The target was Cmr5, a bacterial protein associated with the type III-B CRISPR RAMP module. The site was a mostly helical patch, with one stretch near the N-terminus, another near the C-terminus and a short piece of loop. The binder was a 121-residue nanobody (VHH), numbered sequentially along the chain rather than by an antibody scheme.

Target sequence: MTREQRRAKSTFERVSQHQGKEKTWRDQYGGMAHKIPVLVRQAGLAQTLAFVESRGKDPHRMLLADLAKTVELSKDALLKQSREAPLGEYLRLTREVLAVAQWYKRFAQSVLDVEAGAEE

Starting nanobody: QVQLQESGGGLVQAGGSLRLSCAASGRTDGIFNMGWFRQAPGKEREFVAAISFISGSTNYADSVKGRFTISRDNAKNTVYLQMNSLKPEDTAVYYCAANVLDSSLNFRSYWGQGTQVTVSS

Predicted complex (target, then binder):
Amino acid sequence: MTREQRRAKSTFERVSQHQGKEKTWRDQYGGMAHKIPVLVRQAGLAQTLAFVESRGKDPHRMLLADLAKTVELSKDALLKQSREAPLGEYLRLTREVLAVAQWYKRFAQSVLDVEAGAEE
Amino acid sequence: QVQLQESGGGLVQAGGSLRLSCAASGRTDGIFNMGWFRQAPGKEREFVAAISFISGSTNYADSVKGRFTISRDNAKNTVYLQMNSLKPEDTAVYYCAANVLDSSLNFRSYWGQGTQVTVSS
């Protein structure tokens, strides 16, 4: 199984745990999932993660926790490394998070039925 | 590439039970999740339950937790939905779904034709 297949299946597993949530909850989770890839490209990893954490709503905290688990870190470790890692590690972590975040975006649409632009 | 056949629907009185089955055939080796959705007349289709073929984890809509159980036959590509303590609000067409991720990373969902469940008061 390729690395990308593992990312897709792991991400699907975590996103699918939320299929039974109410539409408002799913919209907040999925709406943010749609935004993370573009925010990382435009503002960088550290600022994107700080933004998501600062929103404070339960679905956003869950998304951040799910994302961290998919890259094999705790939420706190992901946030800490995004602020403190040496440049090489920071760039590697950014690429890893972006690759995983693309799957969260795809599954927000296909699994949670959340369109881009949903009220997060 | 994947065909899904539901069975087990019917008419039942409130408080009763039904067991739905969904058999998958065709190119089934890529299935990593199967589940159930339902649609009542005039309503949008809603999620009911799903089971992961990766981990065995289950997930349920809040409206059915504690009453419905999804399970998988390890020897077959078949999933079951045990529906207990049925209510008139559970009346709907129940659709089986299967999710496949192929070797080219194309995500596909396949759907059955549905089976009617009617719960009378």

All structures and substitution effects here came from computational prediction, with nothing measured. Each candidate was built on and compared with the reference, meaning the best design up to that point.

## Candidate 1: F32W/S103P

Once F32W/S103P was introduced, the predicted interaction strengthened greatly, and this became the reference. In CDR1, F32 had packed against target F12, whereas the larger W32 also reached A8 and K9. In CDR3, P103 only grazed target Q5, as serine had. Elsewhere, binder N33 gained a hydrogen bond to target Q19 and binder F107 reached target V111, while binder N59 lost its hydrogen bond to the target's Q17 backbone. Broader packing or a proline-stiffened loop could have helped, but their effects were not separated.

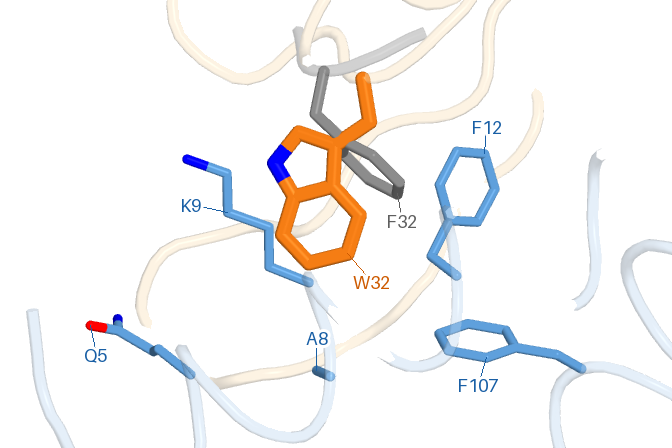
F32W, with the old side chain in gray, the new one in orange, and target Q5, A8, K9, F12 and F107 in blue. Only one of the repeated predictions is pictured each time, with dashes for its possible hydrogen bonds; the description keeps to bonds found in a majority of the models.

## Candidate 2: I54H

Through I54H, the binder's predicted affinity fell sharply. In CDR2, I54 had packed against target K9, but histidine found no stable contact. Binder L101 picked up K9, while W32 lost target A8 and N33 lost its bond to target Q19. The damage may have involved this wider rearrangement as much as the local change.

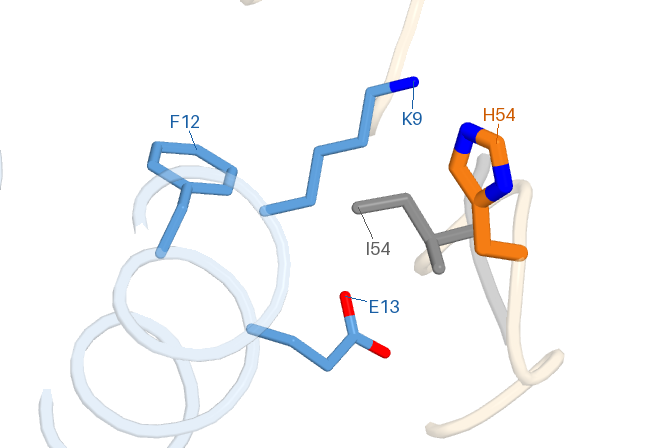
I54H beside target K9, F12 and E13.

## Candidate 3: N59Q/F107L

Swapping in N59Q/F107L gave a much weaker binder in the prediction. N59 in CDR2 had hydrogen-bonded to the target's S16 backbone and packed against Q17. Binder F107 in CDR3 had nestled among target F12, F107, S110 and V111. The variant could not be placed reliably, so its contacts were unknown. Losing the aromatic ring was a plausible cause, but the longer amide at 59 could also have contributed.

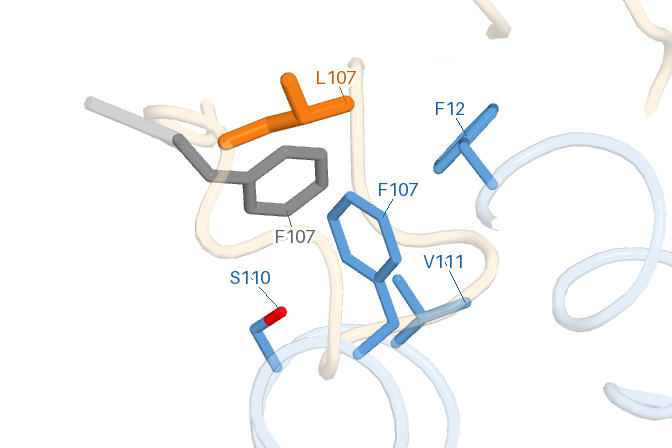
Binder F107L, with the variant overlaid on the earlier design's pose, beside target F12, F107, S110 and V111.

## Candidate 4: N99Y

With N99Y in place, the modelled interaction strengthened, and the substitution was carried forward. This CDR3 position packed against target F12 both before and after. A tyrosine ring probably offered that phenylalanine a better surface than a small polar amide had. The gain came even though binder N33 lost its hydrogen bond to target Q19.

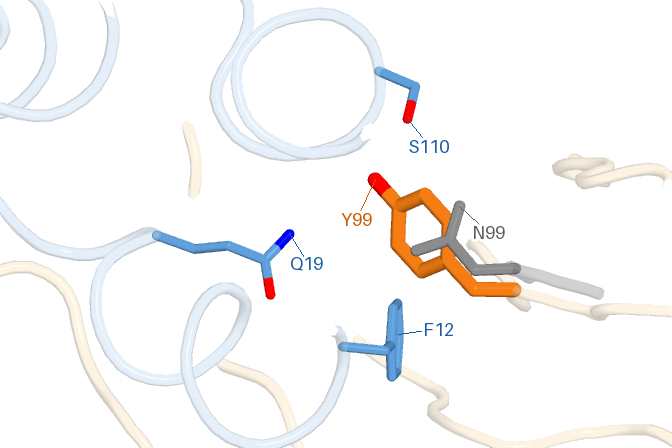
N99Y beside target F12, Q19 and S110.

## Candidate 5: I54Q

I54Q modified the binder, and its predicted affinity held about steady, so the reference stayed. I54 now lay against both K9 and E13 of the target, and glutamine kept only K9. A polar residue was evidently tolerable here, perhaps because its methylenes could still rest along the lysine.

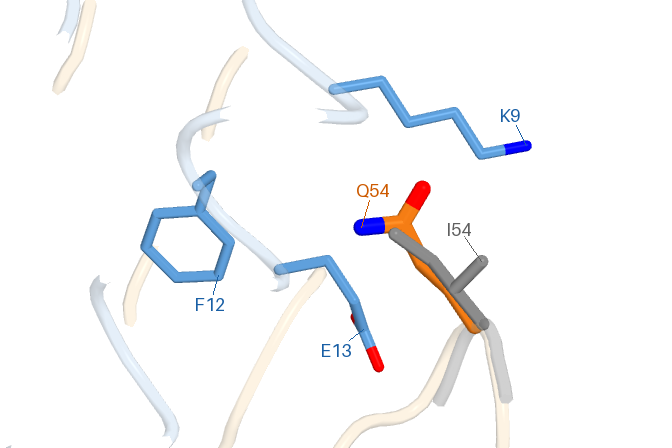
I54Q beside target K9, F12 and E13.

## Candidate 6: A50T/S57N

Swapping in A50T/S57N left the binder weaker by prediction. Both CDR2 positions stayed at the fringe of contact, 50 near target Q19 and 57 near Q17. Binder N59 even regained its bond to the target's Q17 backbone. The contacts did not explain the decline, and neither substitution could be singled out.

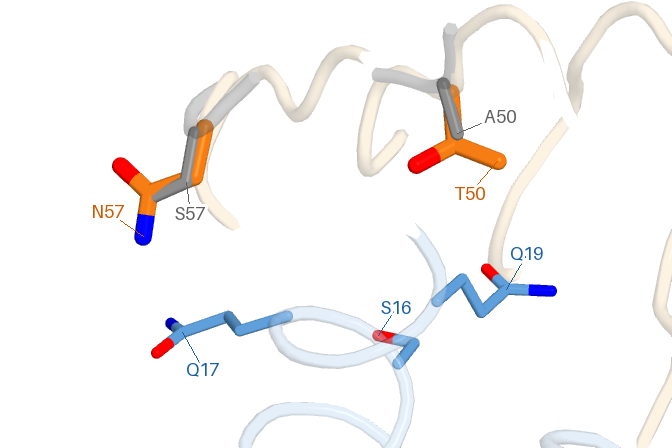
A50T and S57N beside target S16, Q17 and Q19.

## Candidate 7: N33Y/I54N

Once N33Y/I54N went in, the computed interaction weakened. In CDR1, Y33 kept asparagine's packing on target F12, added packing on S16, and hydrogen-bonded to the S16 backbone and to Q19. Binder N59 again bonded to the target's Q17 backbone. Meanwhile, N54 only brushed target K9 and E13, where isoleucine had packed. Either substitution could have been responsible, but the new hydrogen bonds did not add up to a better design.

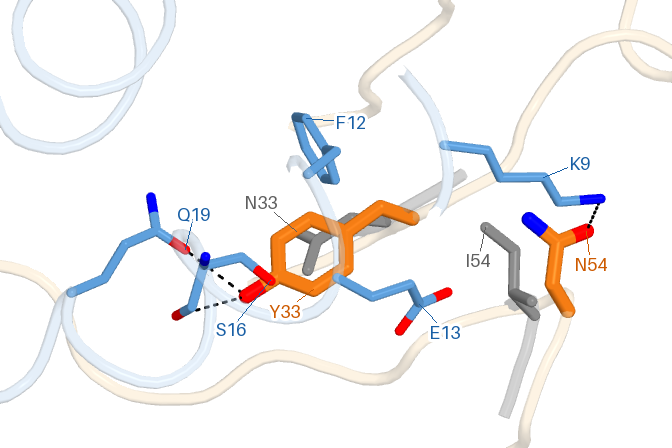
N33Y and I54N beside target K9, F12, E13, S16 and Q19.

## Candidate 8: L105Y

After L105Y, expected affinity remained about level, and leucine was retained. In CDR3, L105 had packed against target E4, Q5 and W103, with a backbone hydrogen bond to R106. Tyrosine kept only Q5 and formed a hydrogen bond to target T2. This looked like an even trade of one set of contacts for another.

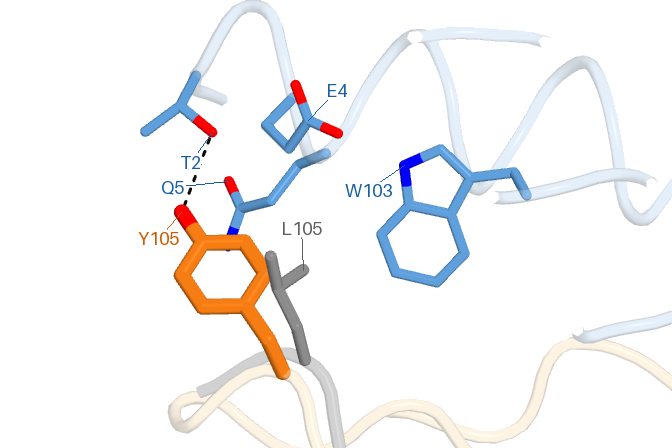
L105Y beside target T2, E4, Q5 and W103.

## Candidate 9: S55G

Swapping in S55G produced a weaker predicted binder. S55 in CDR2 had hydrogen-bonded to target E13. Glycine still did so through its backbone, and binder S57 gained a bond to target Q17. A hydroxyl suits a carboxylate well, so its removal may have been the cost, as may glycine's extra flexibility.

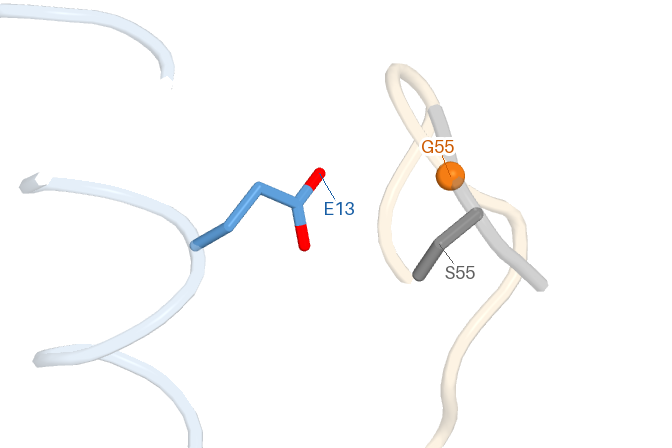
S55G beside target E13.

## Candidate 10: N59V

With N59V introduced, the modelled interaction persisted essentially unaltered, and the reference stood. N59 had been hydrogen-bonding to the backbone of target S16 and G20, while packing against Q17. Valine kept only the packing, which suggested that those bonds contributed little net benefit.

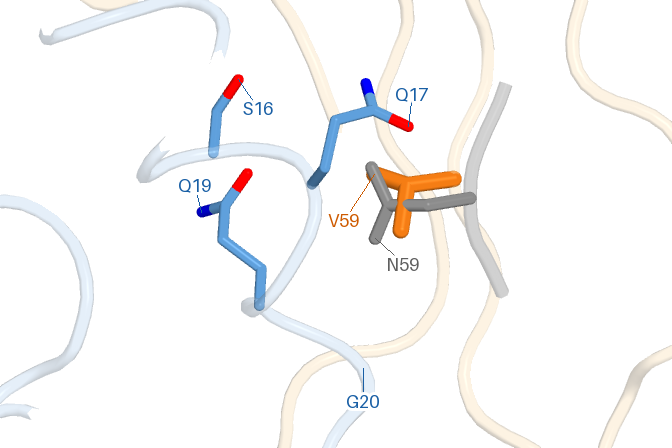
N59V beside target S16, Q17, Q19 and G20.

## Candidate 11: A50Y

Through A50Y, computed affinity dropped steeply. Alanine had hardly reached target Q19, whereas tyrosine pressed against S16. Binder N59 gained a bond to the target's Q17 backbone, but S55 lost its bond to target E13. The large ring probably lacked room and shifted CDR2 against the helix.

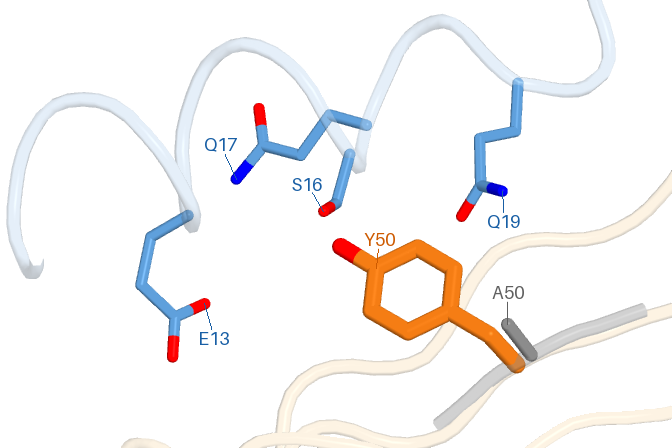
A50Y beside target E13, S16, Q17 and Q19.

## Candidate 12: N59L/Y99H

Swapping in N59L/Y99H made the binder far weaker in the model. L59 gave up asparagine's bonds to the target backbone and packed against Q17 and Q19. H99 kept target F12 and added V111, while binder S55 lost its bond to target E13. Valine's earlier result argued against blaming the missing bonds at 59 alone. Leucine's bulk and histidine's smaller, more polar ring both remained possible causes.

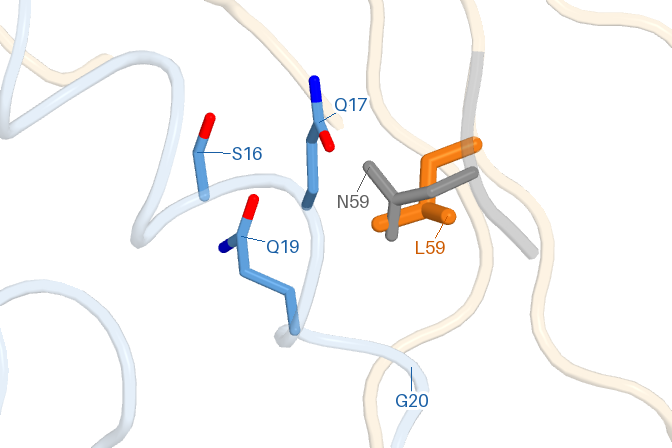
N59L beside target S16, Q17, Q19 and G20.

## Candidate 13: W32L

Once W32L was introduced, the predicted interaction strengthened, giving a new reference. Leucine gave up tryptophan's contact with target A8 but kept K9 and F12. Binder N33 recovered its hydrogen bond to target Q19, and Y99 reached target V111. With tyrosine now at 99, a smaller hydrophobic residue at 32 may have let its neighbours settle better around target F12.

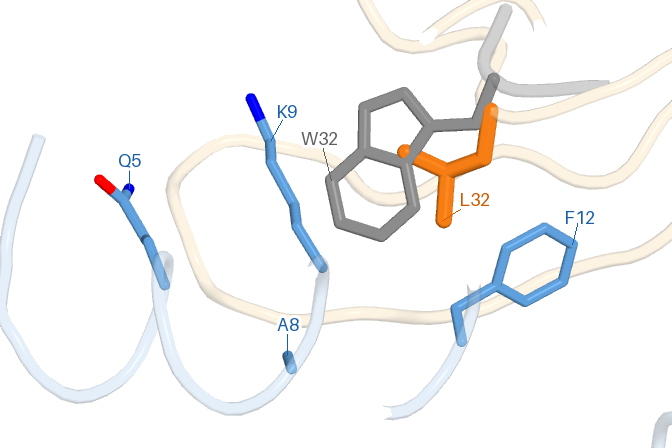
W32L beside target Q5, A8, K9 and F12.

## Candidate 14: I54Y

With I54Y, predicted affinity held roughly steady, so isoleucine stayed. Tyrosine lost the packing on target K9 and only skimmed E13. That packing therefore seemed dispensable, and its loss alone was unlikely to explain the earlier histidine result.

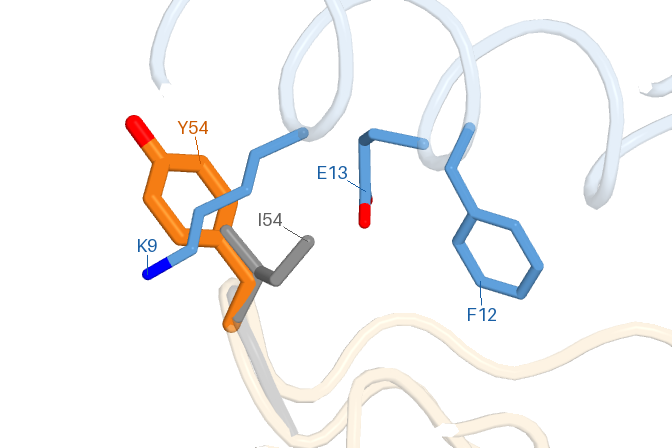
I54Y beside target K9, F12 and E13.

## Candidate 15: F107W

Swapping in F107W on the binder weakened its predicted binding. Tryptophan still packed against target F107 and S110 and added a hydrogen bond to S110, but it lost phenylalanine's contacts with target F12 and V111. The larger ring probably fitted this hydrophobic patch less well, and a polar bond did not compensate.

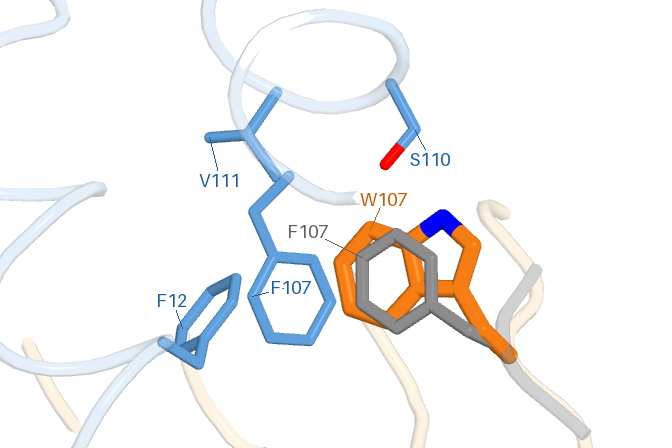
Binder F107W beside target F12, F107, S110 and V111.

## The final design and what the target wanted

The best design was candidate 13, carrying F32L/N99Y/S103P relative to the start. It was predicted to bind far better than the starting nanobody, with a confidently modelled interface.

Final nanobody: QVQLQESGGGLVQAGGSLRLSCAASGRTDGILNMGWFRQAPGKEREFVAAISFISGSTNYADSVKGRFTISRDNAKNTVYLQMNSLKPEDTAVYYCAAYVLDPSLNFRSYWGQGTQVTVSS

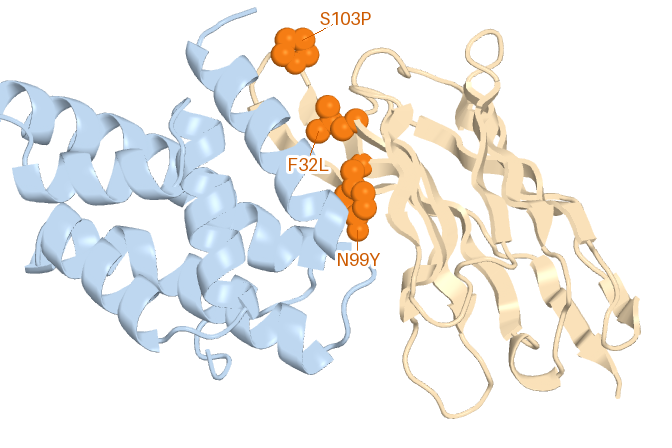
The whole final complex, with the target in pale blue, the binder in pale orange and the side chains that differ from the start as orange spheres.

The predictions favored well-fitted hydrophobic packing around target F12, which was surrounded by binder L32, N33, Y99 and F107. Leucine beat tryptophan at 32, tyrosine beat asparagine at 99, and phenylalanine beat tryptophan at 107, where it also covered target F107, S110 and V111. Target E13 was met by small hydroxyl side chains, with binder S52, S55 and S57 all hydrogen-bonding to it in the final model.

Binder P103 made a backbone hydrogen bond to target Q5, though its own contribution was never isolated. In the framework, F47 packed against target Q19 and G20, and D62 sat near the like-charged target E22, but neither was varied. There was latitude on the binder at 54 (isoleucine, glutamine or tyrosine), 59 (asparagine or valine) and 105 (leucine or tyrosine).

The predictions argued against a bulky ring at binder position 50, histidine at 54, glycine at 55 and tryptophan at 107. They favored preserving the fit around target F12 and E13 over adding hydrogen bonds elsewhere.